Client: Which surface of the target, the molybdopterin synthase sulfur carrier subunit from Acidobacteriota, does this nanobody cover?

Target sequence: MRVQVLFFGVLRDLVGRASETLELDEDATVADVLEHYQSRIPKIREMLPSLALSVNQHYSGPGAVLGNGDEVALLPPVSGGACR

Starting nanobody: QVKLEESGGGLVQAGGSLRLSCAASGRTDSIVKVGWFRQTPGKERELVAAIYEYLNITHYADSVKGRFTISRDNAKSTVYLQMNSLKPEDTAVYYCAARLKGESYRYWGPGTQVTVSS

Predicted structure:
Amino acid sequence: MRVQVLFFGVLRDLVGRASETLELDEDATVADVLEHYQSRIPKIREMLPSLALSVNQHYSGPGAVLGNGDEVALLPPVSGGACR
Amino acid sequence: QVKLEESGGGLVQAGGSLRLSCAASGRTDSIVKVGWFRQTPGKERELVAAIYEYLNITHYADSVKGRFTISRDNAKSTVYLQMNSLKPEDTAVYYCAARLKGESYRYWGPGTQVTVSS
């Protein structure tokens, strides 16, 4: 299945784009999205505990099951500018 | 490449327990996710439980939550599914599947039959 991943704040800079389409298995969850990006960009791993996650504009946990065409947003904390 | 082999299936009475094992060989250090799936004839295969190696997250289907537990051994070569309080509707062929880092394809085991009699 295909999902749209949206990046905000510092994640947009780290990934290099505002969004991308990700191909996942039919039984994928938000955790699969997190695993993909933490494997690709190790710096994202440090941010994972503080990210807010949404599916189709609803806050979700990493266990949320995804469907084809779902929109997953990765939302960093608003006060993250104090540290590098 | 990774090869997976399930074991521990069989016949059990309702209310009983079984423990399934998924032994992995090959490039097991690259595994990022292991899942247990089940399928009954004429139905689509469904995810039962998954463990995400680097995230230390487990996930369970609602139908098995509180009854099944996914775990792994210390060497990370075997993943277990402890199935308690089994019901006749849990009867299925159970498959383990693994995904490796950087790959989108899943590797599947041949499956093991679990039959729960009433």

Consultant: A largely acidic patch formed by a helix and nearby loops. All structures and binding outcomes here are computed, not measured. Numbering runs sequentially along each chain, without an antibody scheme. Each variant is built on and compared with the template, the best design so far.

Client: The binder's Tyr54 grazes target Glu35 and Gln38, and its Leu55 rests on target Ala31, Leu34 and Glu35. Do arginine in place of Tyr54 and phenylalanine in place of Leu55 weaken binding?

Consultant: Yes, the prediction is weaker, with no reliable pose. Phenylalanine may crowd the helix, but either substitution could be responsible.

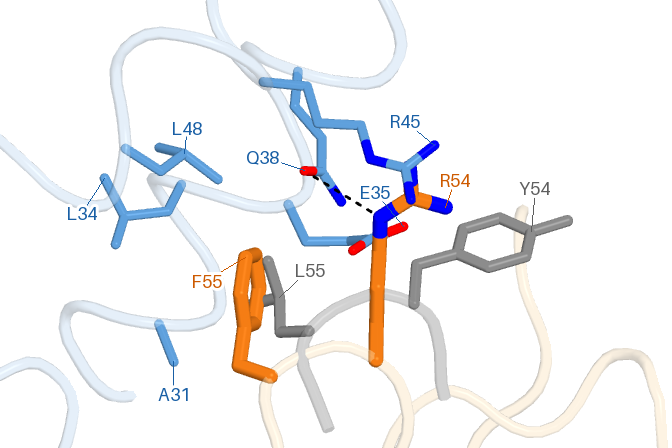
Binder Arg54 and Phe55 near target Ala31, Leu34, Glu35 and Gln38, with old side chains gray, new ones orange and target residues blue. Here and below, any dashes link polar atoms that lie close in one sampled model; the text follows the consensus of the predictions, so the two can differ.

Client: Binder Lys33 pairs with target Asp32, Tyr52 hydrogen-bonds to target Thr29 and Asp32, and Arg99 pairs with target Asp25 and Asp32. With arginine in place of Lys33, aspartate in place of Tyr52 and serine in place of Arg99, does binding go down?

Consultant: It goes down in the model, and the placement is uncertain. Adding an acid and removing a base probably suits this acidic surface poorly.

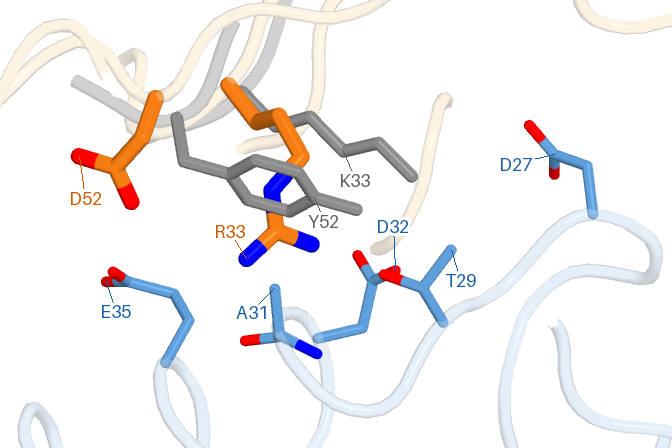
Binder Asp52 and Arg33, overlaid on the template's pose, near target Thr29 and Asp32.

Client: Is binding worse or better with arginine in place of both Tyr54 and Leu55, beside the target helix, and tyrosine in place of Lys101, which touches target Ser39?

Consultant: Worse, as predicted, with no dependable docking. Positive charge may be a poor exchange for leucine's nonpolar contact, though nothing isolates that.

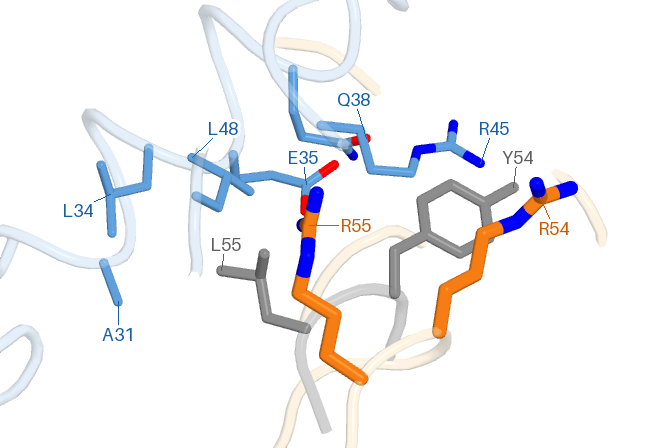
Binder Arg54 and Arg55, overlaid on the template's pose, near target Ala31, Leu34 and Glu35.

Client: Binder Val32 touches target Glu35, and Arg106 forms salt bridges with target Asp25 and Asp27. What's the verdict on threonine in place of Val32, arginine in place of Tyr54 and serine in place of Arg106?

Consultant: Unfavourable, with weaker predicted binding and an unresolved pose. Serine cannot make those salt bridges, which is one plausible cause.

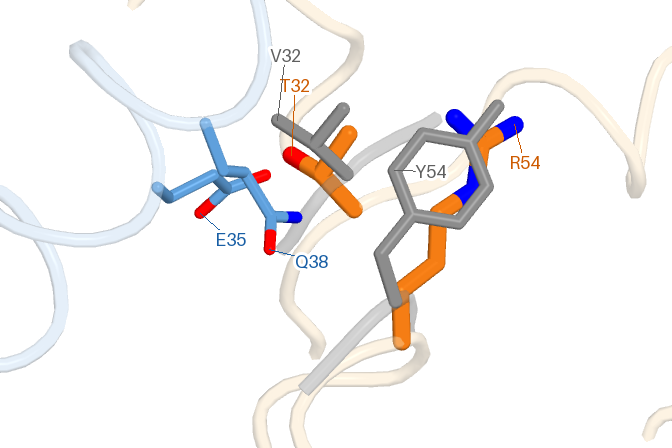
Binder Arg54 and Thr32 near target Glu35 and Gln38.

Client: At those same contacts, do glycine in place of Tyr54, proline in place of Lys101 and lysine in place of Arg106 make a weaker binder?

Consultant: Yes, a weaker one is expected, and no pose is trustworthy. Glycine and proline may disturb the loops, while lysine keeps the charge but changes its geometry.

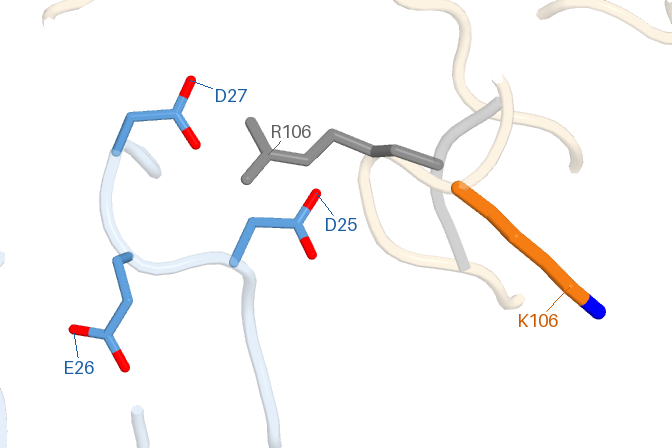
Binder Lys106, overlaid on the template's pose, near target Asp25, Glu26 and Asp27.

Client: Back among the binder residues around target Asp32, does arginine in place of both Lys33 and Tyr52, with proline in place of Arg99, weaken binding?

Consultant: It does in the prediction, leaving the complex ill-defined. Losing tyrosine's ring and Arg99's salt bridges may outweigh any attraction from the new arginines.

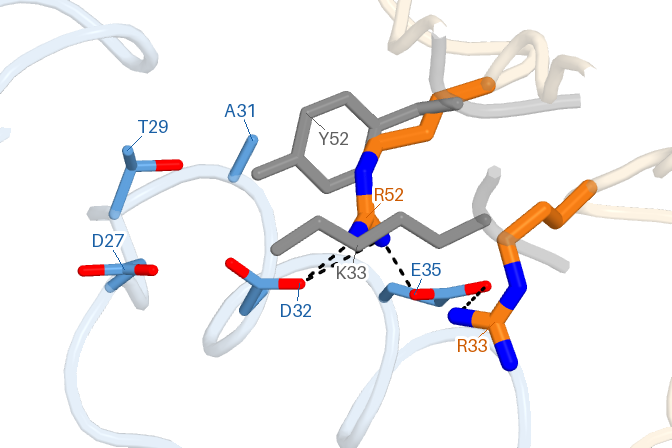
Binder Arg52 and Arg33 near target Thr29, Ala31 and Asp32.

Client: Does binding drop with valine in place of Leu55, on the target helix, plus lysine in place of Arg99 and tyrosine in place of Arg106, both facing target aspartates?

Consultant: Predicted binding drops, without a convincing pose. Valine has less reach and tyrosine lacks positive charge, but their effects cannot be separated.

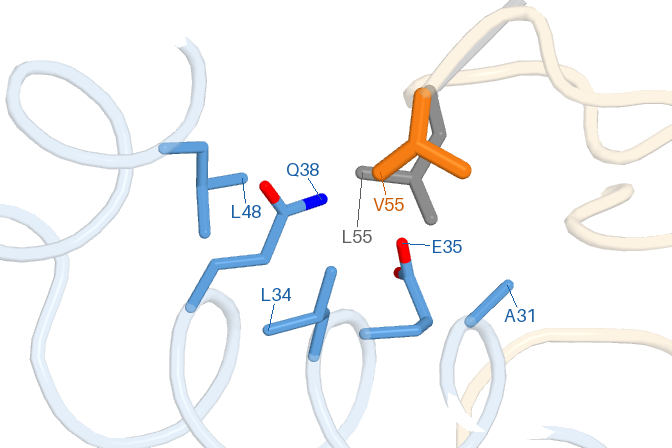
Binder Val55 near target Ala31, Leu34 and Glu35.

Client: Is it worse or better with only leucine in place of Arg106, the partner of target Asp25 and Asp27?

Consultant: Worse by prediction, and the nanobody finds no settled position. This substitution stands alone, suggesting that a nonpolar side chain cannot replace those salt bridges.

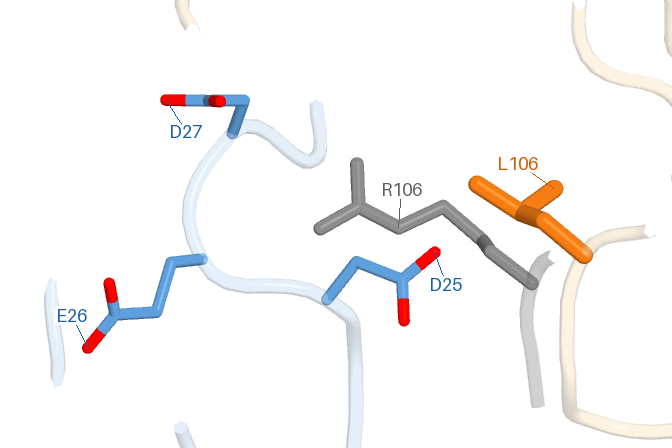
Binder Leu106 near target Asp25, Glu26 and Asp27.

Client: Binder Ile57, in CDR2, touches target Pro62. What's the verdict on phenylalanine in place of Ile57?

Consultant: Very favourable: predicted binding improves greatly, and this becomes the template. Phe57 keeps Pro62 and reaches target Ala31 and Gly63, while binder Tyr52 gains contact with target Glu35. A broad ring probably lies well over these small residues, covering surface that isoleucine leaves open.

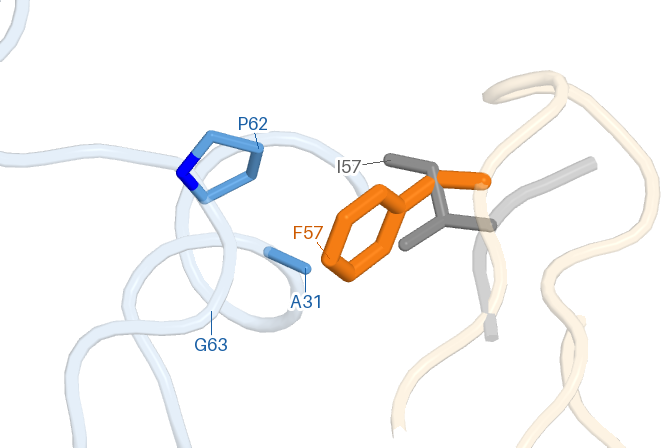
Binder Phe57 against target Ala31, Pro62 and Gly63.

Client: Binder Tyr52 now touches target Ala31, Asp32 and Glu35, Arg99 pairs with target Asp25, and Arg106 keeps its aspartates. Do lysine in place of Tyr52, tyrosine in place of Arg99 and histidine in place of Arg106 make a weaker binder?

Consultant: A far weaker one in the model, with no credible pose. Tyrosine and mostly neutral histidine are unlikely to replace the arginines' charge pairing.

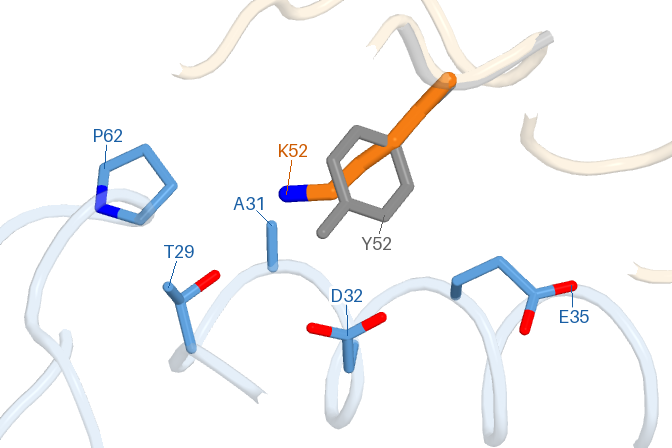
Binder Lys52, overlaid on the template's pose, near target Ala31, Asp32 and Glu35.

Client: Does asparagine in place of Lys33, which pairs with target Asp32, weaken binding when joined by lysine in place of Arg99 and histidine in place of Arg106?

Consultant: Yes, severely, according to the prediction, and the docking is uncertain. The loss of positive charge facing the target's aspartates is a likely reason.

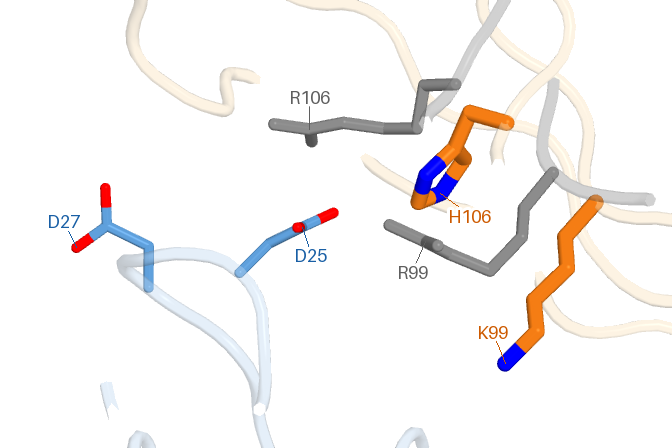
Binder His106 and Lys99 near target Asp25 and Asp27.

Client: Binder Tyr54 now leans on target Arg45, while Asn56 and Gly102 make no lasting contact. With asparagine in place of Tyr54, aspartate in place of Asn56 and isoleucine in place of Gly102, does binding go down?

Consultant: No, predicted binding goes up, and all three enter the template. Asn54 still touches Arg45, Asp56 and Ile102 have no stable partner, and binder Leu47 regains contact with target Asp27. These contacts do not clearly explain the gain.

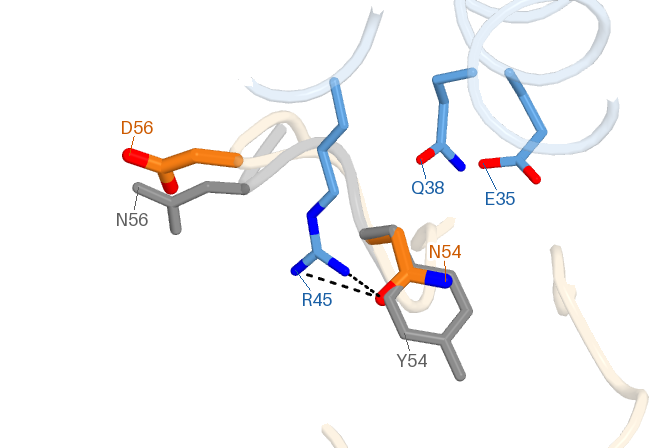
Binder Asn54 and Asp56 near target Glu35, Gln38 and Arg45.

Client: Is binding worse or better with just lysine in place of Arg106, still paired with target Asp25 and Asp27?

Consultant: Far worse, as computed, with no reliable pose. Charge alone therefore seems insufficient. Arginine's longer reach and broad guanidinium group may let it engage both aspartates where lysine cannot.

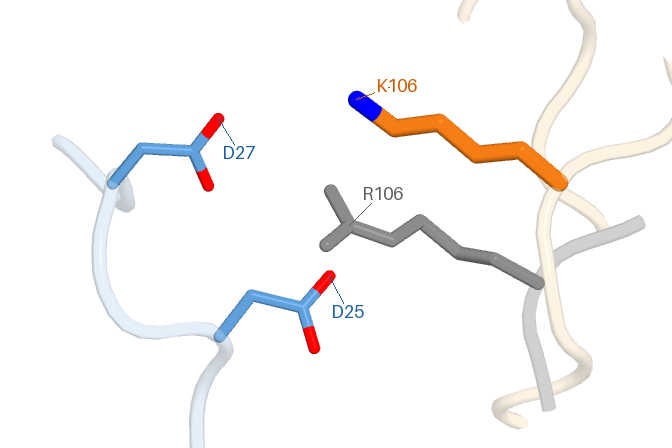
Binder Lys106 near target Asp25 and Asp27.

Client: Binder Val32 touches target Glu35, while Glu53 and Ser104 have no consistent partner. What's the verdict on alanine in place of Val32, leucine in place of Glu53 and isoleucine in place of Ser104?

Consultant: Favourable: modelled binding improves, and the template takes all three. Ala32 keeps Glu35, Leu53 makes no persistent contact, and Ile104 reaches target Glu23. Binder Lys33 fits against target Asp32, Tyr52 regains its hydrogen bond to target Thr29, and Leu55 meets target Gln38. Contact lapses between Tyr52 and target Glu35, Asn54 and target Arg45, and Arg99 and target Asp25. Added packing or reduced negative charge may help, but no single substitution can be credited.

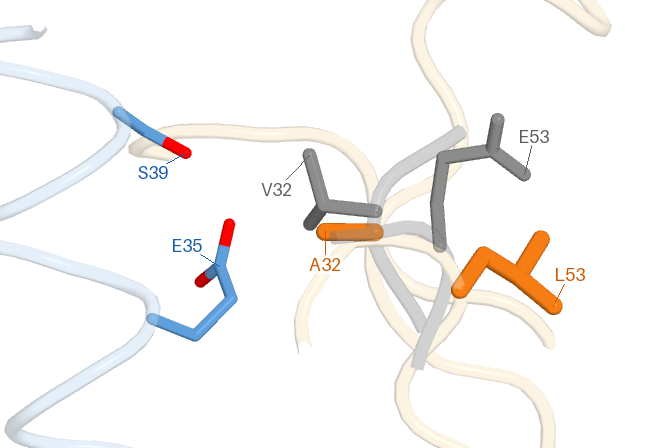
Binder Ala32 and Leu53 near target Glu35 and Ser39.

Client: Binder Lys101 touches target Ser39, and Ile102 now lies against target Ser39 and Arg40. Do alanine in place of Lys101 and leucine in place of Ile102 make a weaker binder?

Consultant: No, a stronger one is predicted, and both join the template. Ala101 only brushes target Glu35 and Ser39, while Leu102 keeps Ser39 and Arg40 and adds target His36. Leucine's shape may fit the helix better, or the smaller neighbour may give it room.

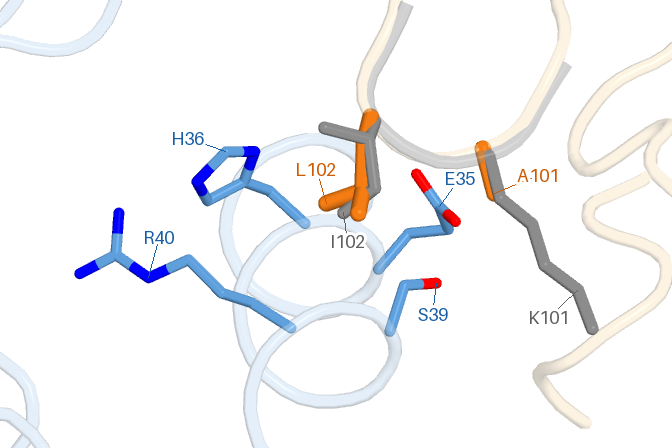
Binder Leu102 and Ala101 near target Glu35, His36, Ser39 and Arg40.

Client: Binder Asn54 now makes a backbone hydrogen bond with target Gln38, Ala101 skims the helix, and Ile104 touches target Glu23. Do leucine in place of Asn54, asparagine in place of Ala101 and aspartate in place of Ile104 weaken binding?

Consultant: Yes, sharply in the prediction, with no well-defined complex. Aspartate beside Glu23 could be repelled, though the other substitutions may contribute.

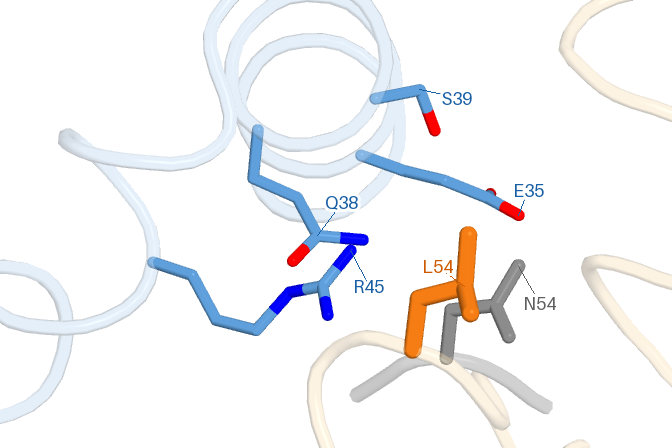
Binder Leu54 near target Glu35, Gln38, Ser39 and Arg45.

Client: Binder Lys33 holds target Asp32, Asn54 bonds to target Gln38, and Leu55 covers target Ala31, Glu35 and Gln38. Does binding fall with arginine in place of Lys33, tyrosine in place of Asn54 and histidine in place of Leu55?

Consultant: Predicted binding falls steeply, and the pose is doubtful. Polar histidine may fit leucine's site poorly. Tyr54 is present in earlier templates, so it is a less obvious suspect.

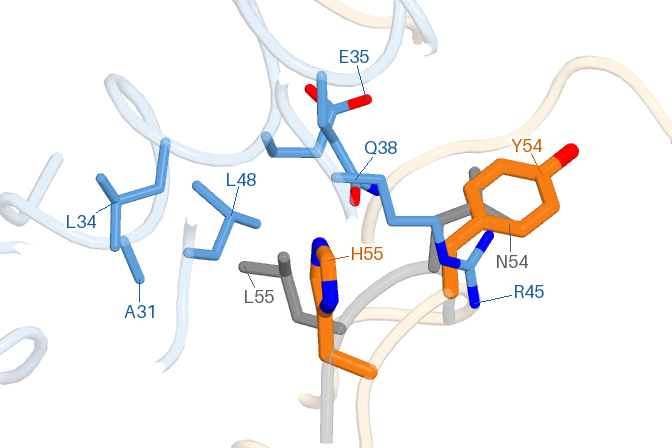
Binder His55 and Tyr54, overlaid on the template's pose, near target Ala31, Glu35 and Gln38.

Client: Binder Tyr52 bonds to target Thr29 and Asp32, Phe57 covers target Ala31, Pro62 and Gly63, and Leu102 touches target His36, Ser39 and Arg40. Is binding worse or better with arginine in place of Tyr52, tryptophan in place of Phe57 and lysine in place of Leu102?

Consultant: Much worse in the model, with no secure placement. Tyrosine's packing may be missed, tryptophan may be too large, or lysine may be repelled by Arg40.

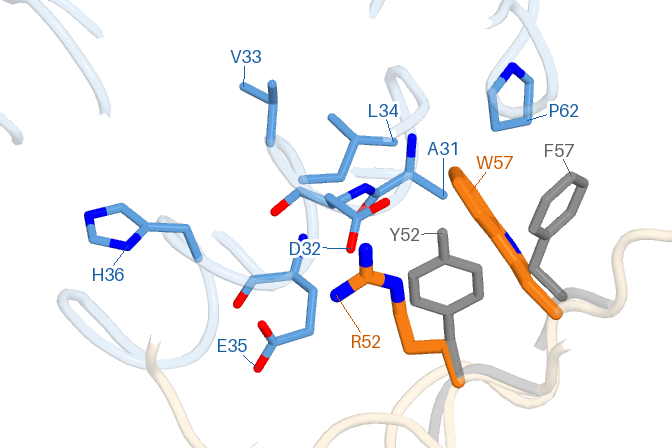
Binder Arg52 and Trp57, overlaid on the template's pose, near target Ala31, Asp32 and Pro62.

Client: Which design is best overall?

Consultant: The template carrying Ala32, Leu53, Asn54, Asp56, Phe57, Ala101, Leu102 and Ile104. Its predicted binding is far better than the starting design's, and its interface is modelled with confidence.

Final nanobody: QVKLEESGGGLVQAGGSLRLSCAASGRTDSIAKVGWFRQTPGKERELVAAIYLNLDFTHYADSVKGRFTISRDNAKSTVYLQMNSLKPEDTAVYYCAARLALEIYRYWGPGTQVTVSS

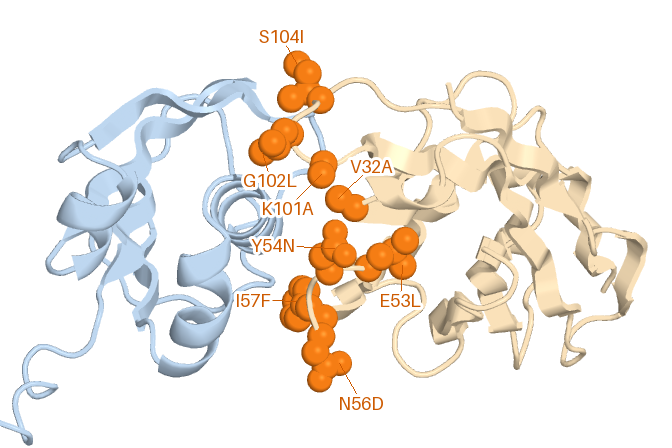
The final complex, with the target pale blue, the binder pale orange and side chains that differ from the start as orange spheres.

Client: What does this target want from a binder?

Consultant: The predictions favor precisely placed positive charges, surrounded by close packing. Binder Arg106 pairs with target Asp25 and Asp27, Lys33 with target Asp32, and Arg99 finally with target Asp32 and Glu35. Binder Tyr52 supplies a ring and hydrogen bonds at target Thr29 and Asp32, while Phe57 covers target Ala31, Pro62 and Gly63. Nonpolar binder residues extend the interface, Leu55 and Leu102 along the helix and Ile104 at target Glu23.

The single substitutions give the clearest guidance: the predictions favor phenylalanine at binder position 57 and arginine at 106, where even lysine fares badly. They also favor leaving Lys33, Tyr52, Leu55 and Arg99 alone, and avoiding new acids beside the target's own or arginines added merely for charge, though that advice rests on combined substitutions.